# Substitutions in a nanobody against a mucin-binding protein

The target was a mucin-binding protein from Limosilactobacillus mucosae, possibly a single domain of it. The site lay across several strands and a short loop, mixing hydrophobic and charged side chains.

Target sequence: LTSPTIAGYTPSEAVVKRSSNSDAEQGPTVPVIYTADAQKVHVQYIDGETDKLLRQDDLDGYTDETIPYSTAEGIKKFEGDGYELFKDNFPAGEKFDNDDKTDQTYTVIFKHHRENVDPNHSS

The binder was a 125-residue nanobody, with three binding loops called CDR1, CDR2 and CDR3.

Starting sequence: QVQLVESGGGVVQPGRSLRLSCAASGSIFNIVTMGWYRQAPGKQRELVASIKLLLGETNYADSVKGRFTISRDNSKNTMYLQMNSLKPEDTAVYYCYARPWYTEDDPDEEEYLYWGQGTQVTVSS

This is the structural model for those sequences.
Amino acid sequence: LTSPTIAGYTPSEAVVKRSSNSDAEQGPTVPVIYTADAQKVHVQYIDGETDKLLRQDDLDGYTDETIPYSTAEGIKKFEGDGYELFKDNFPAGEKFDNDDKTDQTYTVIFKHHRENVDPNHSS
Amino acid sequence: QVQLVESGGGVVQPGRSLRLSCAASGSIFNIVTMGWYRQAPGKQRELVASIKLLLGETNYADSVKGRFTISRDNSKNTMYLQMNSLKPEDTAVYYCYARPWYTEDDPDEEEYLYWGQGTQVTVSS
Repeated sequence: LTSPTIAGYTPSEAVVKRSSNSDAEQGPTVPVIYTADAQKVHVQYIDGETDKLLRQDDLDGYTDETIPYSTAEGIKKFEGDGYELFKDNFPAGEKFDNDDKTDQTYTVIFKHHRENVDPNHSS
Repeated sequence: QVQLVESGGGVVQPGRSLRLSCAASGSIFNIVTMGWYRQAPGKQRELVASIKLLLGETNYADSVKGRFTISRDNSKNTMYLQMNSLKPEDTAVYYCYARPWYTEDDPDEEEYLYWGQGTQVTVSS
């Protein structure tokens, strides 16, 4: 008897063994405990004008766990470096998924800040 | 590995239109720019048009501005070049290219472009 498959979880028993005890009340009630599988997330900060990857944050966690991450720090850093945020693709409240074969990747895209950075050298 | 396959080239009369396609496959998730170069016999390869995939910004050579339009269909991983009002000067082999993002202070980003095989466009009466 094969334990049911739950995507992103590993059962404690892959196959339920027949009990050698003859107590019929306990036969089919072998508990199967499912443990969340490891999952990976990548958050990429990219200069959209030059195509340079500015920073990649790599996150490890488990299926269905809320990702303990905010793009706020990264955005503040790169805006302080003179970039302008174009788009933050990281969803609020995002969770690690249940796809053991594919990492989740999110992009935070910047452009160069152009307004008011032209040096008004005659002033 | 990234594979780029062009199609849509041919022989046309001046003033007519062609639409080139470039289908991308393989490890394409890190591709951030795509575009077209062309090379006529005895001439240097020149940039025709490009599109920044993340910003959606386009760039065109002056010789084709107003006549050519680059676009992308994200659902098919396919880039297009619509070529209107074709002139004999547009006769060339057209190459699709793609550029991945990079991490270093890139000393020569063009060294790591992926290229298609080329498709011939001939404009003659």

Residues are numbered sequentially along each chain, not by an antibody scheme. Each round altered the best design so far, the parent, and was compared with it. All structures and effects on binding were computed, so they are plausible guesses rather than measurements.

## Round 1: L55W

Binder L55, in CDR2, rested against target G48, E49 and F86 and was changed to tryptophan. The predicted verdict was a greatly impaired binder. No reliable pose emerged, so there were no new contacts to inspect. The large indole ring may not have fitted where leucine did.

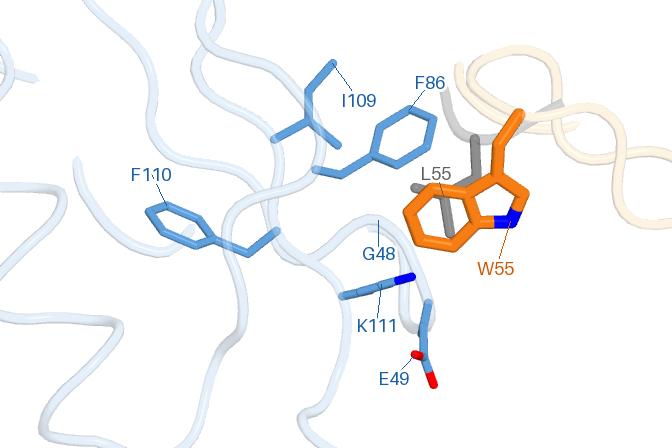
L55W near target G48, E49 and F86, with the old side chain gray, the new one orange and target residues blue. The close-ups each come from a single predicted structure, whose polar contacts are dashed; the text goes by what most predictions agree on, which may be fewer bonds.

## Round 2: L55V+Y102W

Binder L55 became valine, and Y102 in CDR3 became tryptophan. The tyrosine had lain against target D51 and K52, hydrogen-bonded to the T50 backbone, and paired its own backbone with those of D51 and L53. With both substitutions, the prediction suggested, the binder might well bind far less avidly. It could not be placed with confidence, and neither change could be blamed separately.

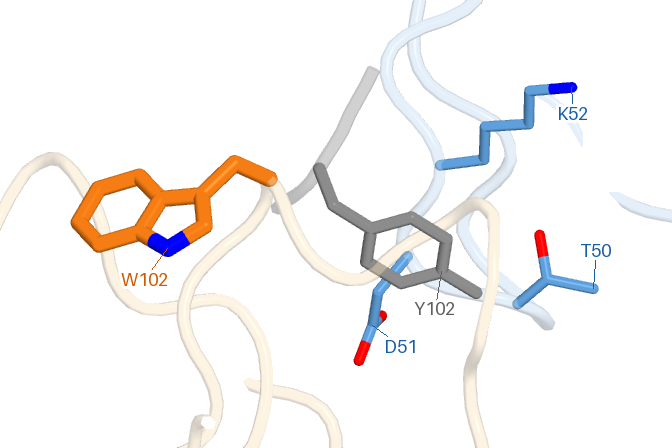
Y102W, laid onto the parent's pose, beside target T50, D51 and K52.

## Round 3: F29S+W101P

Serine replaced binder F29 in CDR1, which had no steady contact, and proline replaced W101 in CDR3, which leaned on target Q44 and L53. When both went in, what we saw was roughly steady predicted binding. S29 grazed target T105, and P101 met target I46 and L53, perhaps making up for the missing indole. The parent was kept.

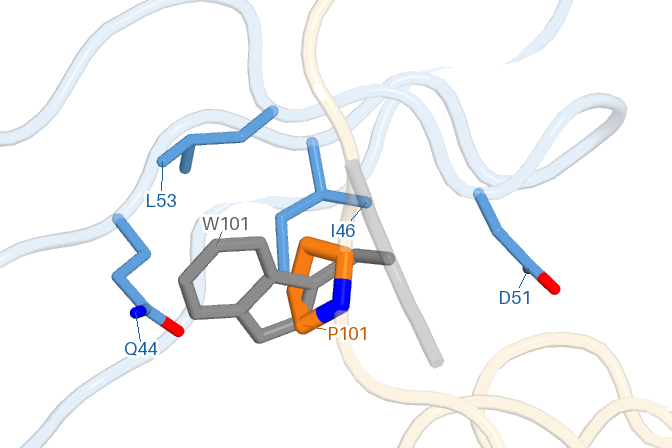
W101P among target Q44, I46, D51 and L53.

## Round 4: T33R

Binder T33, in CDR1, hydrogen-bonded to target D51 and was changed to arginine. Introducing T33R raised the predicted affinity, and this variant became the parent.

R33 lay against target D51, formed a salt bridge with it and hydrogen-bonded to the target E49 backbone. Binder K52 lost its own bridge to D51, while binder Y102 settled against target T50. The long, positive arginine probably suited this acidic patch and took over the lysine's role.

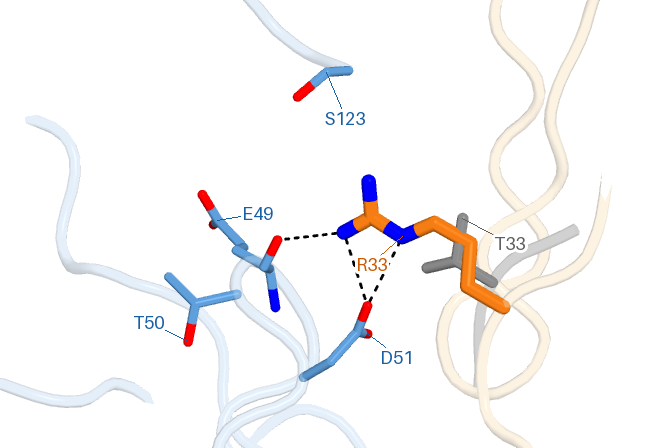
T33R with target E49, T50 and D51.

## Round 5: V32P+N59S

Binder V32 in CDR1, which touched target D51, became proline, and N59 in CDR2, which had no lasting contact, became serine. This pair was evaluated as a far looser predicted binder than the parent, with no dependable pose. Proline restricts the backbone and lacks an amide hydrogen, so it may have distorted CDR1, although its effect was not isolated.

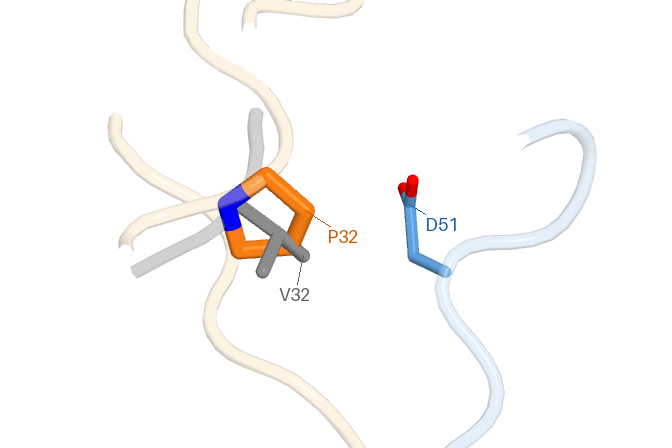
V32P beside target D51.

## Round 6: L55Q

Glutamine replaced binder L55, the leucine against target G48, E49 and F86. L55Q rendered the modelled binder far less sticky toward the target, and its placement became uncertain. Tryptophan and, in a pair, valine had also fared badly, suggesting that the position needed both leucine's shape and its hydrophobicity.

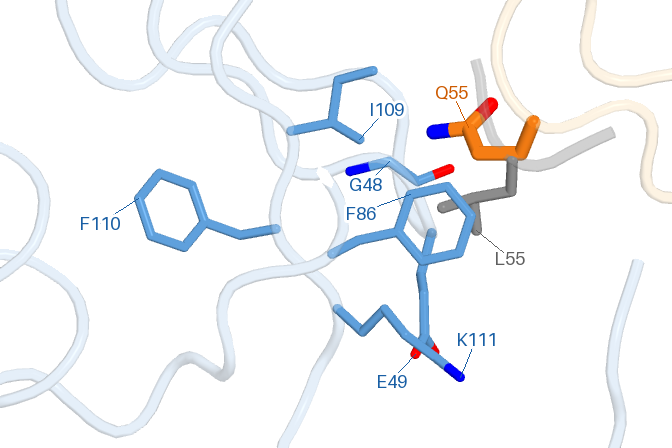
L55Q, laid onto the parent's pose, near target G48, E49 and F86.

## Round 7: T103I

Binder T103, in CDR3, sat against target L53 and was changed to isoleucine. The computed verdict was an impaired binder. I103 still touched target L53, so the contacts did not explain the loss. A more hydrophobic side chain was no automatic gain, even beside a leucine.

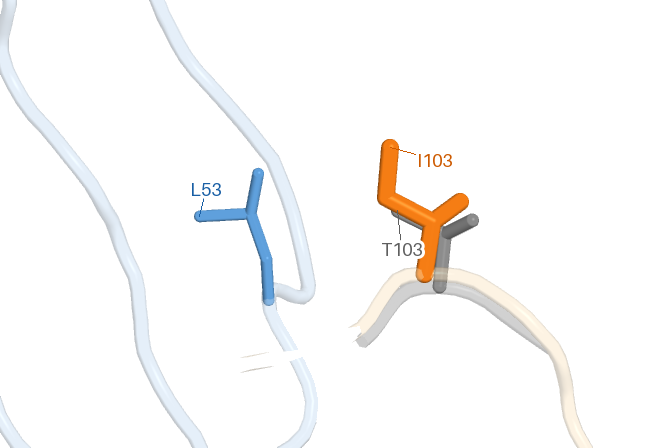
T103I next to target L53.

## Round 8: Y102Q

Glutamine replaced binder Y102, which ran along target T50 to L53. With Y102Q, the modelled binder looked likely to bind far less avidly, and no trustworthy pose was found. Glutamine can make the same backbone hydrogen bonds, so the loss pointed to the side chain: the fit of the tyrosine ring may have held that backbone in place.

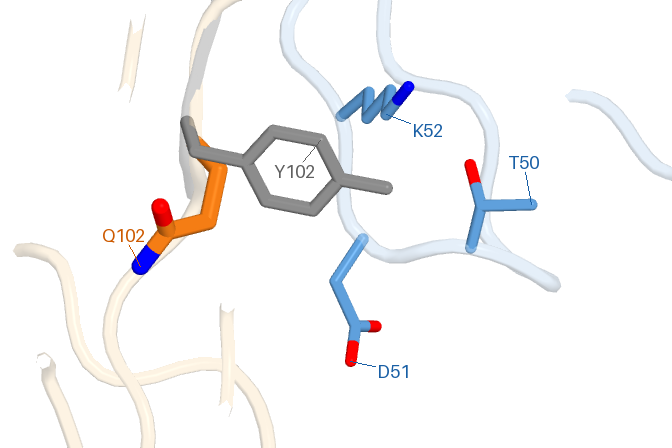
Y102Q with target T50, D51 and K52.

## Round 9: F29H

Binder F29, which in this parent only brushed target Q44 and T105, became histidine. On introducing F29H, we saw about the same predicted binding. H29 made no persistent contact, suggesting that the phenyl ring had contributed little. The substitution was not carried forward.

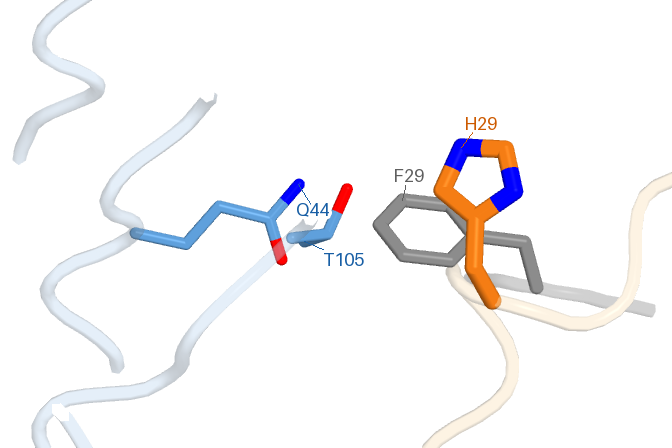
F29H near target Q44 and T105.

## Round 10: F29V+K52N

Binder F29, lightly touching target Q44 and T105, became valine. Binder K52 in CDR2, which now just grazed target G48 and E49, became asparagine. Introducing the pair raised the predicted affinity greatly, and both were carried into the new parent.

V29 nestled against target T105, and N52 hydrogen-bonded to the target G48 backbone. Binder N30 gained a hydrogen bond to target Q44, while binder L54 and L55 reached target G48 and K111, respectively. Binder Y102 lost its hold on target T50, and binder D105 its salt bridge to target K52. The smaller side chains may have let CDR1 and CDR2 sit closer, but this round could not divide the credit.

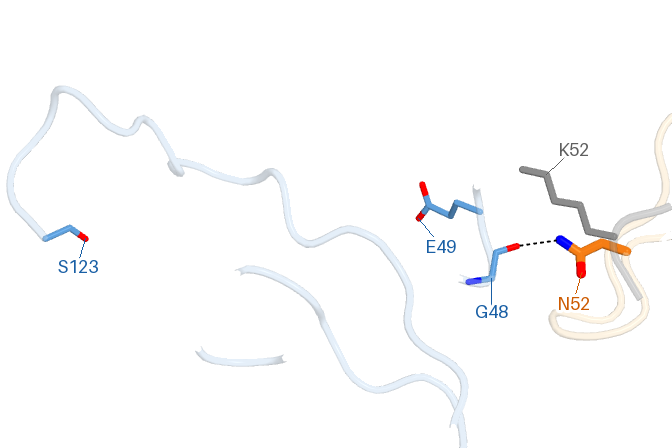
K52N near target G48 and E49.

## Round 11: L54I+W101P

Binder L54 in CDR2, which covered target I46, G48 and I109, became isoleucine. Binder W101, which touched target Q44 and L53 and now also hydrogen-bonded to Q44, became proline. The resulting design was predicted to be a far looser binder than the parent.

I54 kept target I109 but traded I46 and G48 for F86. P101 touched target I46 and L53 without holding Q44, and binder V32 also reached I46. Either rearrangement could have been costly.

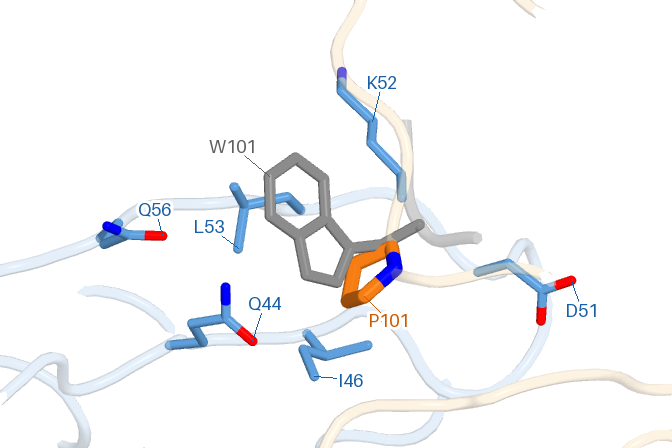
W101P with target Q44, I46, L53 and their neighbours.

## Round 12: N52K

Binder N52, hydrogen-bonded to the target G48 backbone, was returned to lysine. The reversal made the binder less sticky in the prediction.

The lysine bonded to the target E49 backbone instead. Binder L54 lost target G48, binder Y102 regained target T50, and binder D105 replaced E104 as the salt-bridge partner of target K52. Because V29 stayed, this isolated a benefit of asparagine, probably in seating CDR2 against the target loop.

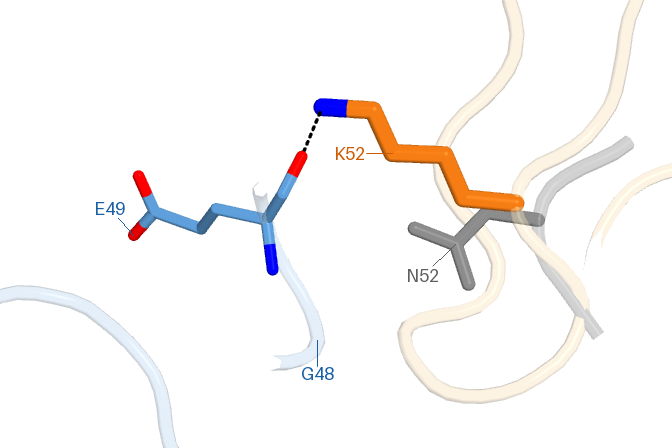
N52K beside target G48 and E49.

## Round 13: L54I

Binder L54, against target I46, G48 and I109, became isoleucine with no accompanying change. The predicted verdict was a severely impaired binder, lacking a credible pose. Isoleucine branches closer to the backbone than leucine and may have crowded this spot. L54I could therefore have accounted for the loss in round 11.

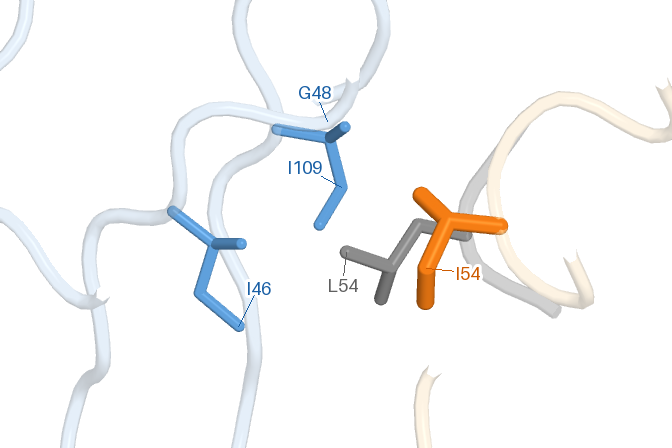
L54I among target I46, G48 and I109.

## Round 14: P100L

Binder P100, in CDR3, had no stable target contact and became leucine. With P100L, the binder was expected to bind much as before, and the parent stayed.

L100 also made no lasting contact. Binder N30 and W101 let go of target Q44, while binder Y102 and D105 regained target T50 and K52, respectively. These shifts may have cancelled out.

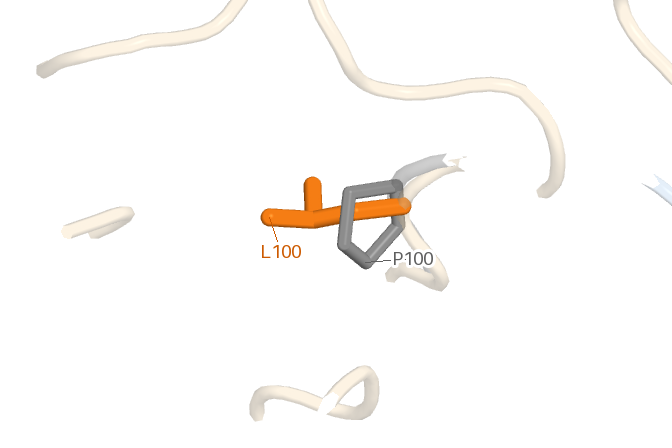
P100L, with no target residue close enough to be drawn.

## Round 15: W101P

Proline alone replaced binder W101, which engaged target Q44 and L53. With W101P introduced, what we saw was looser predicted binding. P101 only skimmed target Q44, I46, D51 and L53, and binder V29 lost target T105.

Proline had been tolerated alongside F29S in round 3. It may have cost more here because it packed less closely, and because this parent's tryptophan had a hydrogen bond to lose.

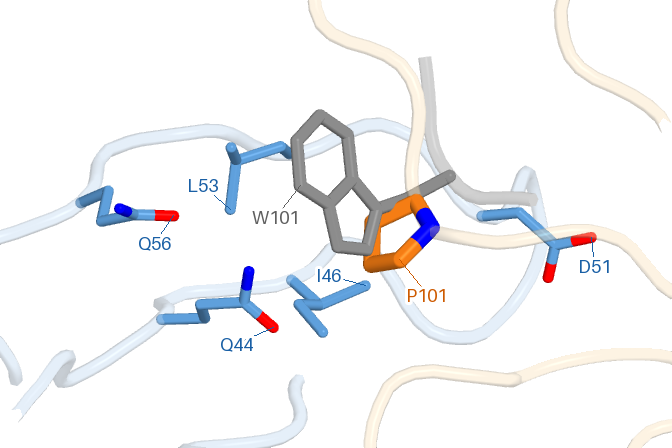
W101P near target Q44, I46, D51 and L53.

## Round 16: I28T+L54I

Binder I28 in CDR1, with no regular target contact, became threonine, while L54, against target I46, G48 and I109, became isoleucine. Introducing both lowered the predicted affinity sharply and left the pose unresolved. L54I had done this alone, so I28T offered no evident rescue.

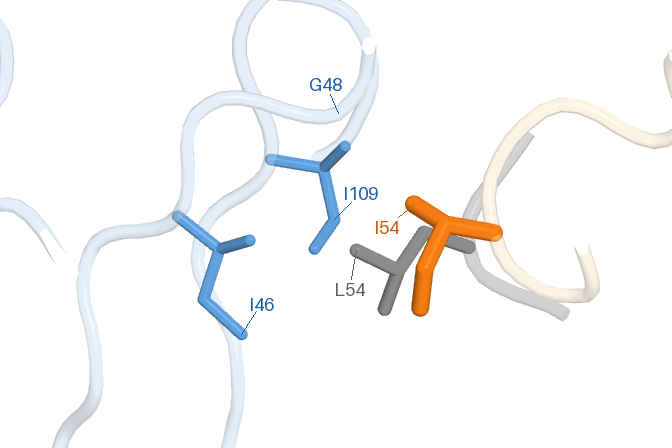
L54I beside target I46, G48 and I109.

## Round 17: L54H

Histidine replaced binder L54 on the same target patch of I46, G48 and I109. This variant was evaluated as a looser predicted binder than the parent.

H54 lay against target T107 and I109, away from I46 and G48. Binder L55 lost target K111, binder Y102 regained target T50, and the bridge to target K52 passed from binder E104 to D105. Histidine cost less than isoleucine, suggesting that shape near the backbone mattered as well as hydrophobicity.

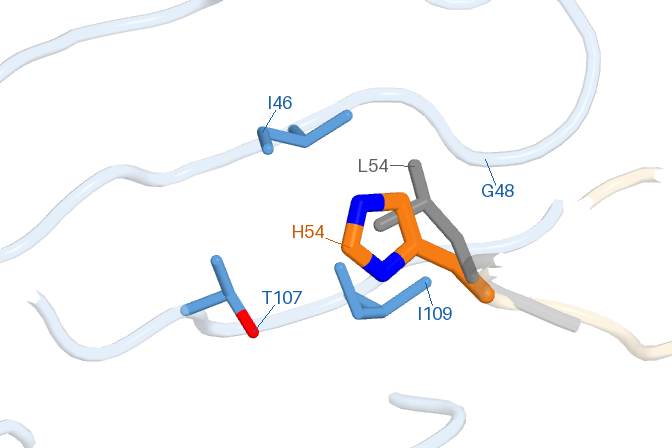
L54H with target I46, G48, T107 and I109.

## Round 18: R33H

Binder R33, salt-bridged to target D51, became histidine. R33H left the modelled binder less sticky toward the target. H33 made a hydrogen bond to D51, as the original threonine had. Histidine is shorter than arginine and mostly uncharged at neutral pH, so charge and reach probably explained the preference.

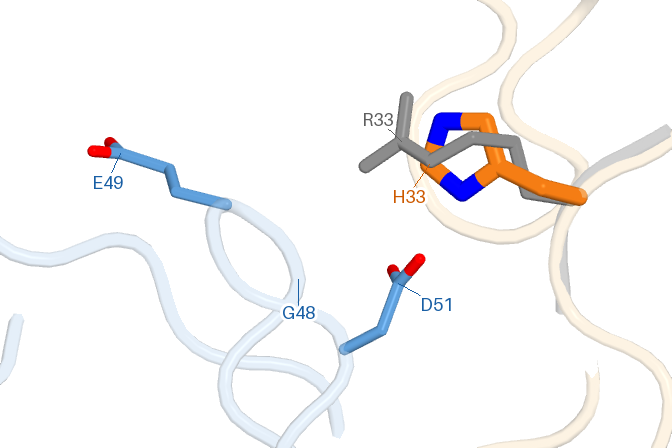
R33H near target G48, E49 and D51.

## The final design: F29V+T33R+K52N

The best design was the one from round 10. It was predicted to bind far better than the starting nanobody, with moderate confidence in the modelled interface.

Final sequence: QVQLVESGGGVVQPGRSLRLSCAASGSIVNIVRMGWYRQAPGKQRELVASINLLLGETNYADSVKGRFTISRDNSKNTMYLQMNSLKPEDTAVYYCYARPWYTEDDPDEEEYLYWGQGTQVTVSS

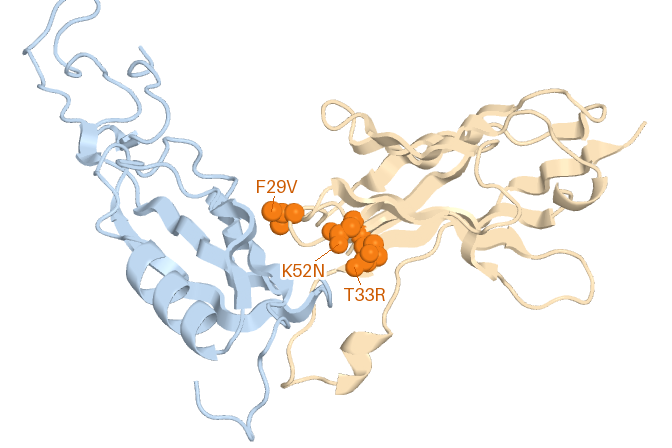
The final complex, with the target pale blue, the binder pale orange and the side chains changed by F29V+T33R+K52N as orange spheres.

## What this target wants from a binder

The predictions favored positive charge around target D51, supplied by binder R33 and R99, with V32 packed alongside. At binder position 52, they preferred a short, neutral asparagine bonded to the target G48 backbone over a lysine.

They also favored leucines at binder positions 54 and 55, covering target I46, G48, F86 and I109. In CDR3, they favored Y102 pairing its backbone with the target strand at D51 and L53, and W101 against target Q44 and L53. Binder T103 touched target L53, and binder E104 supplied a negative partner for target K52.

The substitutions to avoid, by these predictions, were isoleucine or histidine at binder position 54, tryptophan or glutamine at 55, histidine at 33, glutamine at 102, isoleucine at 103 and, in the final design, proline at 101. L55V, Y102W and V32P were suspect but appeared only in pairs. Binder positions 29 and 100 were more forgiving, whereas at the hydrophobic centre even exchanging leucine for its isomer carried a large predicted cost.